Student: The target is bacterial large ribosomal subunit protein uL29: MKVGELRELSMQELVERGKELAMELFNLRFQMATGQLSNHTAIKKTKKDIARVKTVLKEKDARRDSAES

The starting antibody Fv, numbered sequentially along each chain, is: VH: EVQLQQSGPELEKPGASVKISCKASGYTFDQALMNWVKQSNGKSLEWIGNILTFSGATSYNQKFKGRATLTVDKSSSTAYMQLKSLTSEDSAVYYCARIELPGRLREYWGQGTTLTVSS VL: DIQMTQSPASLSASVGETVTITCRASKNIKRSVAWYQQKQGKSPQLLVYNANTLGEGVPSRFSGSGSGTQFSLKINSLQPEDFGSYYCQHLTRNSSTFGGGTKLEIK

Folding the sequences together gives this model.
Amino acid sequence: MKVGELRELSMQELVERGKELAMELFNLRFQMATGQLSNHTAIKKTKKDIARVKTVLKEKDARRDSAES
Amino acid sequence: EVQLQQSGPELEKPGASVKISCKASGYTFDQALMNWVKQSNGKSLEWIGNILTFSGATSYNQKFKGRATLTVDKSSSTAYMQLKSLTSEDSAVYYCARIELPGRLREYWGQGTTLTVSS
Amino acid sequence: DIQMTQSPASLSASVGETVTITCRASKNIKRSVAWYQQKQGKSPQLLVYNANTLGEGVPSRFSGSGSGTQFSLKINSLQPEDFGSYYCQHLTRNSSTFGGGTKLEIK
Repeated sequence: MKVGELRELSMQELVERGKELAMELFNLRFQMATGQLSNHTAIKKTKKDIARVKTVLKEKDARRDSAES
Repeated sequence: EVQLQQSGPELEKPGASVKISCKASGYTFDQALMNWVKQSNGKSLEWIGNILTFSGATSYNQKFKGRATLTVDKSSSTAYMQLKSLTSEDSAVYYCARIELPGRLREYWGQGTTLTVSS
Repeated sequence: DIQMTQSPASLSASVGETVTITCRASKNIKRSVAWYQQKQGKSPQLLVYNANTLGEGVPSRFSGSGSGTQFSLKINSLQPEDFGSYYCQHLTRNSSTFGGGTKLEIK
């Protein structure tokens, strides 16, 4: 999912998306460890998506904190 | 290193419930899989189920589904296994086992919790 | 459901000998097998995962092999500390089945 699309999600939706990505990353790592997955491409993509979610969450927190002060 | 400390021995009557804890300490990764295993008569190993520590998602052995409930408390780094409607067949040693994956698969076991169910 | 049939149930051997324990899966499970050692009064400890990958700190005298439905744990040059029970396991993210175990007694 592109960063622009993530910015349209609510804080709550982003937290849920982050949980889904963390579960996917664990499953991919388990498949790698058990010899079911030999290619790191899916793991790299999932890590990037997690980083994007974290970035957008930090942006939304910063805007919310500024509006409340 | 990660250490798993389980709660102490339990003595219960048939029909009761028990809740066993498993606390992780030391350097731990947020993303782990906690398995629960029953050992009967010092021999037979049965998988009860597991739980992802970061999401709470569970999988159960069909034999225990409906009787076993797995939960986690992230703030205390503690996993729980509740077993209800106890019978004498539930008398066993119960283990937690934690799998962590960055790099090589690493697995840590608790010391075991003895459950005795008697009338 | 996957069944893991482990043999032998018990085994006696002398220090320095080589022993092999086998495990058969009821279905093709590729390489999704782990092996455990359990010493008397202790919790199980991982020896091998992914059929042939040694766990961290496991002595090289242990080796695993097999794929599909037939798997083996080999212990070269038995040491006194190898006494105990051994279990195979079908290990997946969502389910697990253990073999019946092998009690290894050292003469």

Tutor: Every structure and binding outcome here is a prediction, with no measurement behind it.

Student: What does heavy L101W do? Leu101, in CDR-H3, rests against target Phe26, Arg29 and Phe30.

Tutor: The mutant ranks far lower than its parent, the starting design. It has no reliable docked position, so I can only infer that tryptophan is too bulky for this spot.

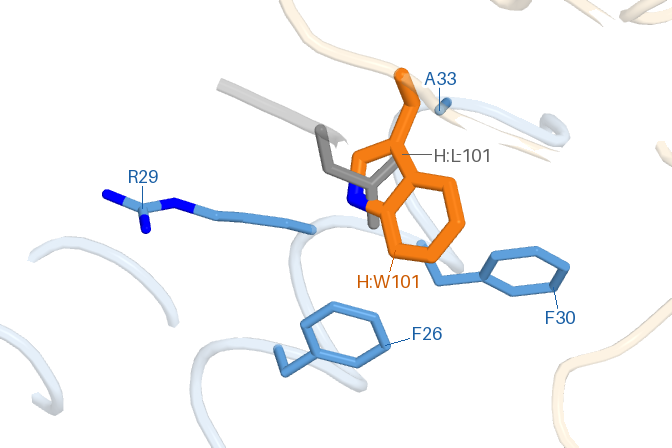
Heavy L101W beside target Phe26, Arg29, Phe30 and Ala33, with the old side chain gray, the new one orange and target residues blue. In every panel, a dashed line is a polar contact in that particular model; the text goes by what most predictions agree on, which may be fewer bonds.

Student: What about heavy F54Y with light R93L? Heavy Phe54, in CDR-H2, touches target Ala22, Met23 and Phe26. Light Arg93, in CDR-L3, lies against target Phe26 and Phe30 and hydrogen-bonds to Asn27.

Tutor: The pair is predicted to weaken binding. The tyrosine keeps only target Ala22, while the leucine touches all three of arginine's partners but lacks the hydrogen bond. Either loss could matter.

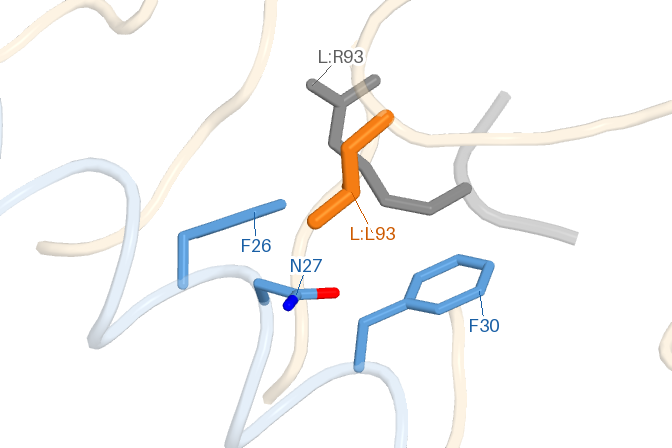
Light R93L with target Phe26, Asn27 and Phe30.

Student: And light R93L with heavy Q31E? Heavy Gln31, in CDR-H1, grazes target Ala22, Leu25, Phe26 and Arg29.

Tutor: This ranks about level with the parent, which stays. Heavy Glu31 grazes target Ala22 and Phe26, light Leu93 again lacks the hydrogen bond, and light Tyr49 settles against target Ala33. The replacements may each do little, or may offset one another.

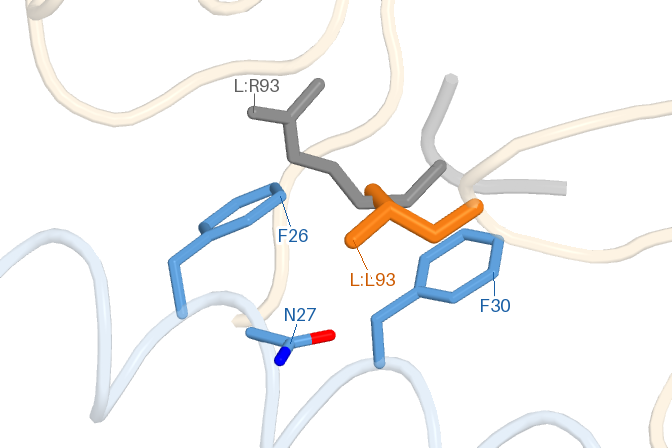
Light R93L near target Phe26, Asn27 and Phe30.

Student: Suppose light R93Y alone replaces that arginine beside target Phe26, Asn27 and Phe30?

Tutor: It is expected to be a weaker binder. Its placement is too uncertain to read contacts from, but a rigid ring may fit poorly where flexible arginine both packs and hydrogen-bonds.

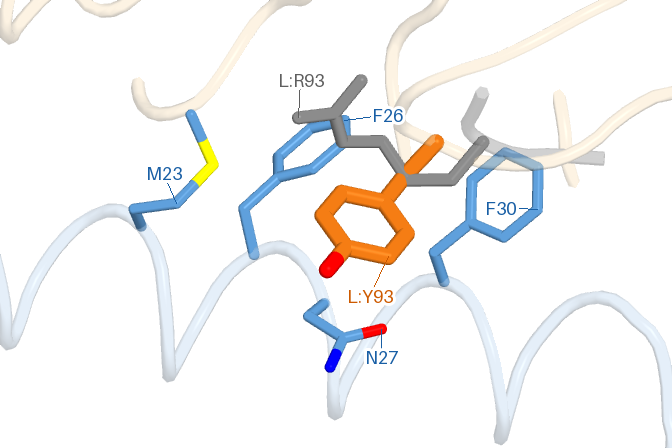
Light R93Y with target Met23, Phe26, Asn27 and Phe30.

Student: Heavy Ala32, in CDR-H1, just brushes target Phe26. How does A32L fare?

Tutor: It ranks much lower, and no dependable binding arrangement emerges. Perhaps leucine crowds its own loop or the target's ring; a faint contact need not mean spare room.

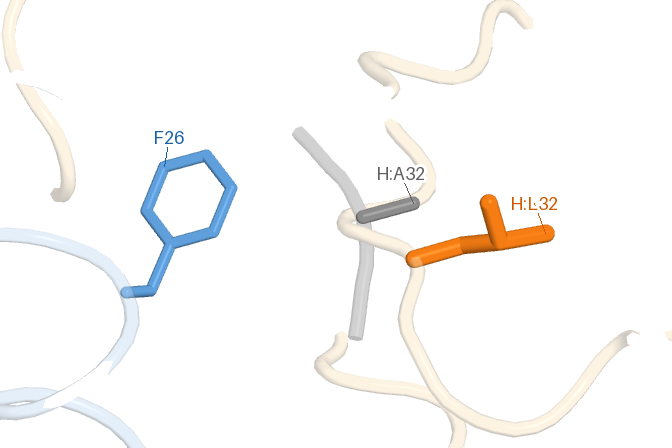
Heavy A32L beside target Phe26.

Student: What if heavy F54Y accompanies heavy L101F? The old residues share target Phe26, with the first also touching Ala22 and Met23, and the second Arg29 and Phe30.

Tutor: Together they are predicted to weaken binding. The docking is unclear and neither replacement can be singled out, although both aromatics tried at heavy 101 appear in lower-ranking mutants.

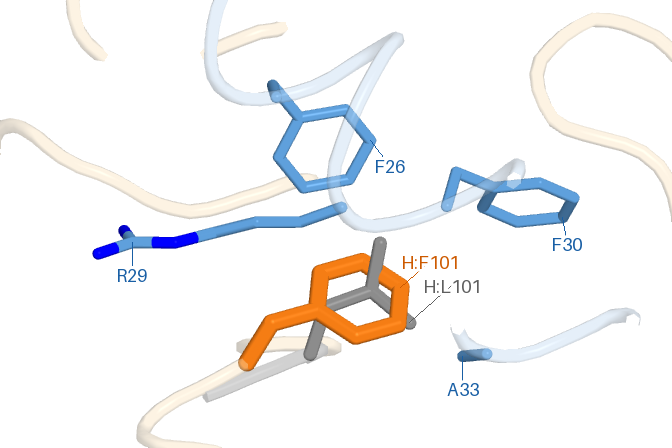
Heavy L101F with target Phe26, Arg29, Phe30 and Ala33.

Student: How about heavy A32F with light Y49V? Heavy Ala32 skims target Phe26, and light Tyr49, in the framework, skims target Ala33.

Tutor: This mutant ranks lower. With no trustworthy model of the complex, added bulk at heavy 32 and the missing ring at light 49 are both possible causes.

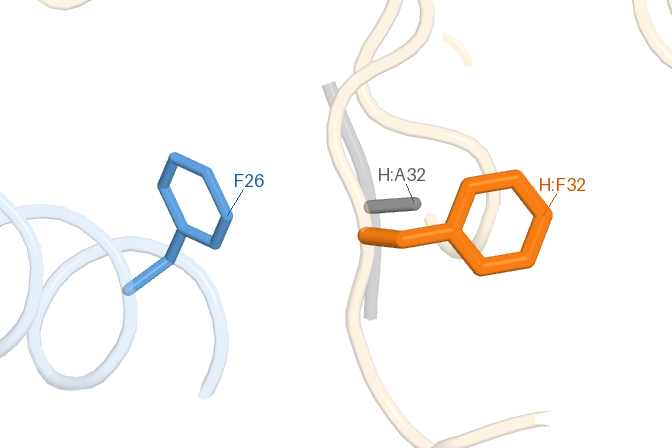
Heavy A32F next to target Phe26.

Student: Light Asn94, in CDR-L3, makes no consistent contact with the target. What happens with N94Y?

Tutor: It is predicted to strengthen binding, and this mutant becomes the parent. Light Tyr94 hydrogen-bonds to target Asn27, probably because its longer side chain spans a gap that asparagine cannot. Elsewhere, heavy Leu33 meets target Phe30, heavy Ser55 meets target Lys19, and light Ser32 hydrogen-bonds to the backbone of target Thr34.

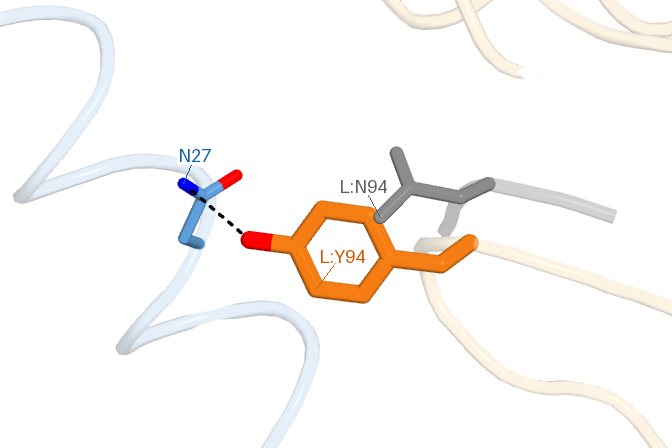
Light N94Y with target Asn27.

Student: What do heavy Q31E and light R93L do in this parent? Here the glutamine grazes target Ala22 and Phe26, while the arginine touches target Phe26, Phe30 and Asn27, its hydrogen-bond partner.

Tutor: The mutant is expected to be a much weaker binder. Heavy Glu31 rests on target Phe26 and forms a salt bridge with Arg29, but the arginine's hydrogen bond goes, and heavy Phe54 leaves target Met23 and Phe26. The contacts do not fully explain so large a drop. Since this pair is neutral in the starting design, its effect seems to depend on the residue at light 94.

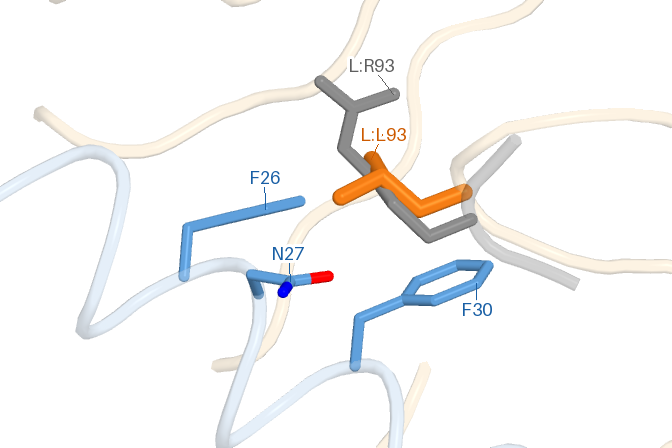
Light R93L alongside target Phe26, Asn27 and Phe30.

Student: And heavy F29E with heavy Q31E, both in CDR-H1? Phe29 has no regular target contact, and Gln31 still grazes target Ala22 and Phe26.

Tutor: This ranks higher and becomes the parent, carrying light Tyr94 along. Heavy Glu29 forms a salt bridge with target Arg29, and heavy Glu31 lies against target Ala22 and Phe26. Heavy Phe54 trades target Met23 and Phe26 for Lys19, which also comes near the like charge of heavy framework Lys74. An acidic loop plausibly suits the target's arginine, though neither replacement is tested alone.

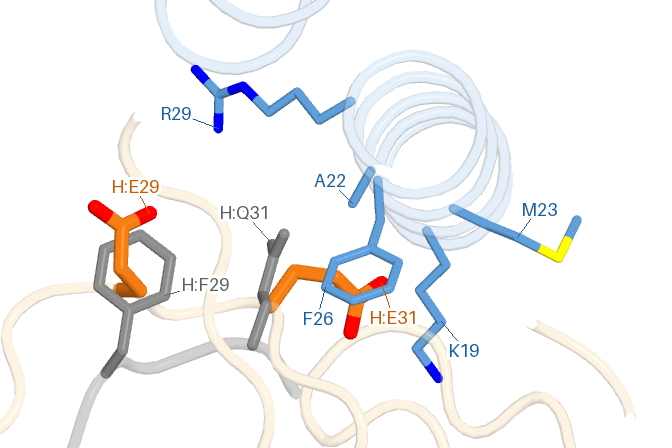
Heavy F29E and Q31E with target Lys19, Ala22, Met23, Phe26 and Arg29.

Student: Light Arg93 still touches target Phe26 and Phe30 and hydrogen-bonds to Asn27. What does R93K do?

Tutor: It is predicted to weaken binding greatly. Lysine touches target Asn27 and Phe30 but loses Phe26 and the hydrogen bond. Positive charge alone apparently cannot stand in for arginine's flat, hydrogen-bonding guanidinium group.

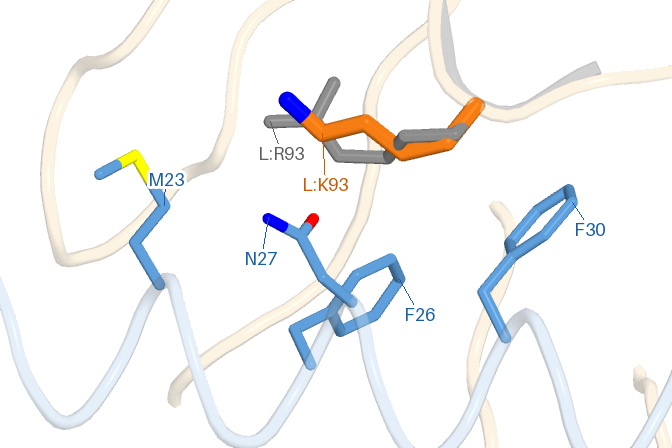
Light R93K with target Met23, Phe26, Asn27 and Phe30.

Student: Heavy Ser55, in CDR-H2, sits against target Lys19. What comes of S55Y?

Tutor: That ranks far lower. Tyrosine reaches target Lys19 and Ala22, but heavy Phe54 loses both, and heavy Glu31 loses Ala22. The large ring seems to displace its neighbours, at a cost that new light-chain contacts do not repay.

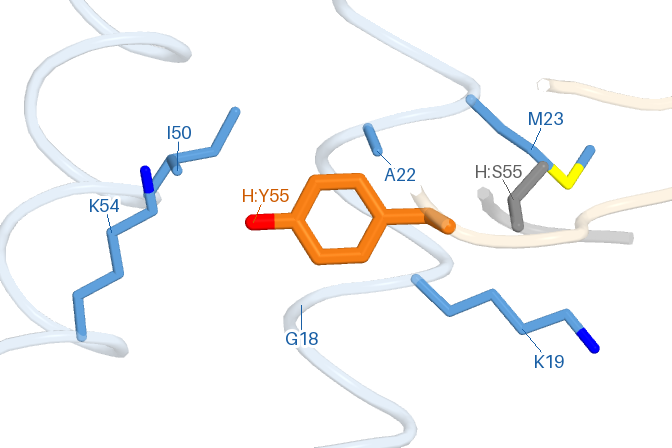
Heavy S55Y with target Gly18, Lys19, Ala22, Met23, Ile50 and Lys54.

Student: What about heavy A32S, where alanine lightly touches target Phe26?

Tutor: A weaker binder is expected. Serine keeps that faint touch, but heavy Glu31 leaves target Ala22 and Phe26, and heavy Phe54 moves from target Lys19 back to Met23 and Phe26. Given the leucine and phenylalanine mutants, this loop may need a residue both small and nonpolar here.

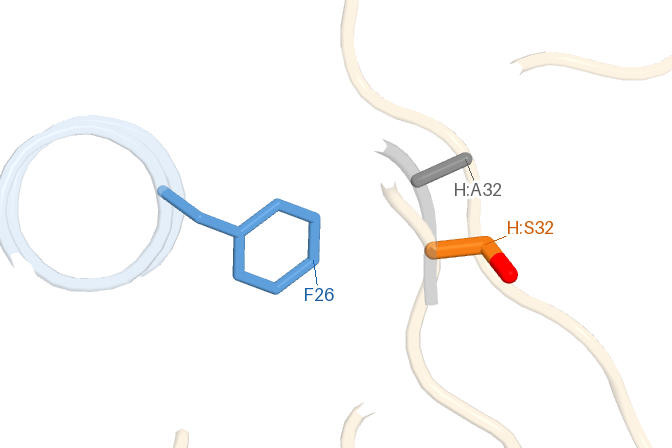
Heavy A32S beside target Phe26.

Student: And light R93G, removing the side chain that meets target Phe26, Asn27 and Phe30?

Tutor: It ranks lower. Glycine hydrogen-bonds to target Asn27 through its own backbone but covers neither ring. The antibody shifts, and heavy Glu31 loses target Ala22 and Phe26, suggesting that arginine helps hold the orientation.

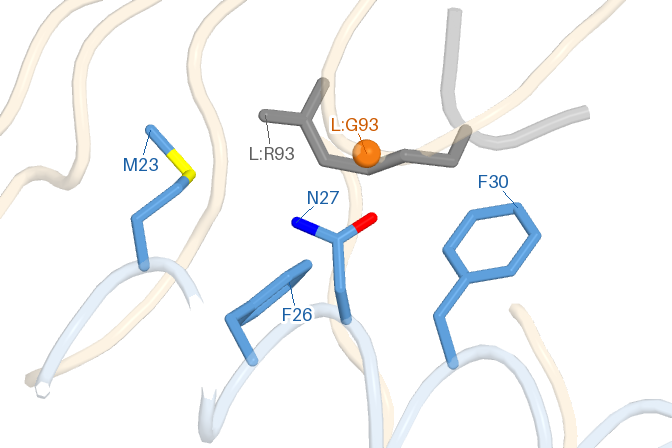
Light R93G with target Met23, Phe26, Asn27 and Phe30.

Student: How do heavy E31L and L33A fare together? Both old CDR-H1 residues touch target Phe26, and the glutamate also touches Ala22.

Tutor: They are predicted to weaken binding. Heavy Leu31 meets target Leu25 instead, heavy Ala33 keeps target Phe26, and heavy Phe54 and Ser55 leave target Lys19. Lost negative charge or thinner cover over the ring could be responsible.

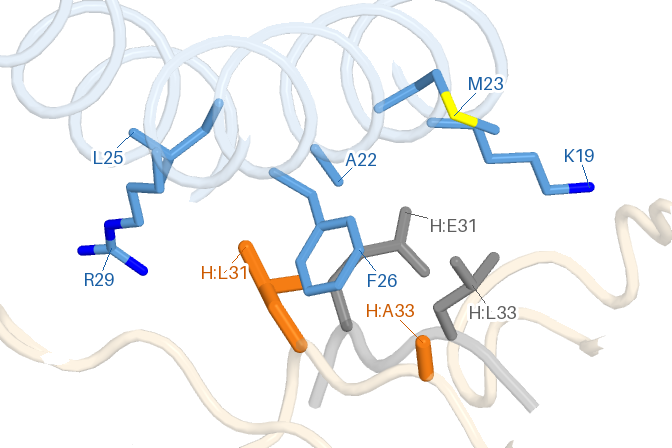
Heavy E31L and L33A with target Lys19, Ala22, Met23, Leu25, Phe26 and Arg29.

Student: Which design is best overall?

Tutor: The one with light N94Y, heavy F29E and heavy Q31E. It ranks far higher than the start, with moderate confidence in its predicted interface.

Its sequence is: VH: EVQLQQSGPELEKPGASVKISCKASGYTEDEALMNWVKQSNGKSLEWIGNILTFSGATSYNQKFKGRATLTVDKSSSTAYMQLKSLTSEDSAVYYCARIELPGRLREYWGQGTTLTVSS VL: DIQMTQSPASLSASVGETVTITCRASKNIKRSVAWYQQKQGKSPQLLVYNANTLGEGVPSRFSGSGSGTQFSLKINSLQPEDFGSYYCQHLTRYSSTFGGGTKLEIK

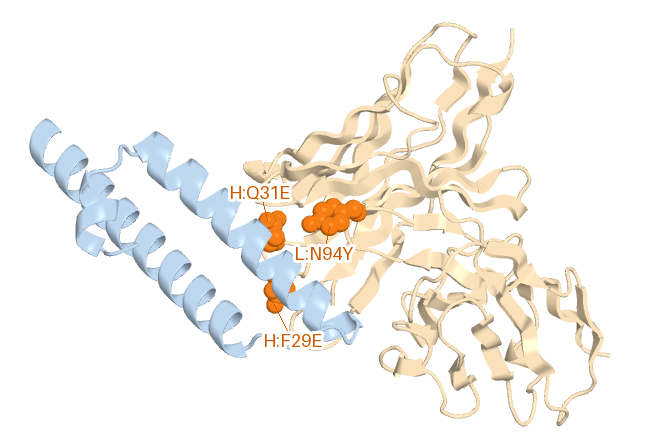
The final complex, with the target pale blue, the binder pale orange and side chains that differ from the start as orange spheres.

Student: What does this target want from a binder?

Tutor: The predictions favor hydrophobic cover for the helix face bearing target Met23, Phe26 and Phe30, supplied by heavy Leu33, Leu52 and Leu101. Around it, they favor light Arg93 lying against both rings and joining light Tyr94 in hydrogen bonds to target Asn27, plus glutamates at heavy 29 and 31, the first pairing with target Arg29. Heavy Phe54 and a small residue at heavy 55 cover the edge at target Lys19 and Ala22.

They disfavor large rings at heavy 55 and 101, replacing heavy Ala32, and giving up light Arg93, even for lysine.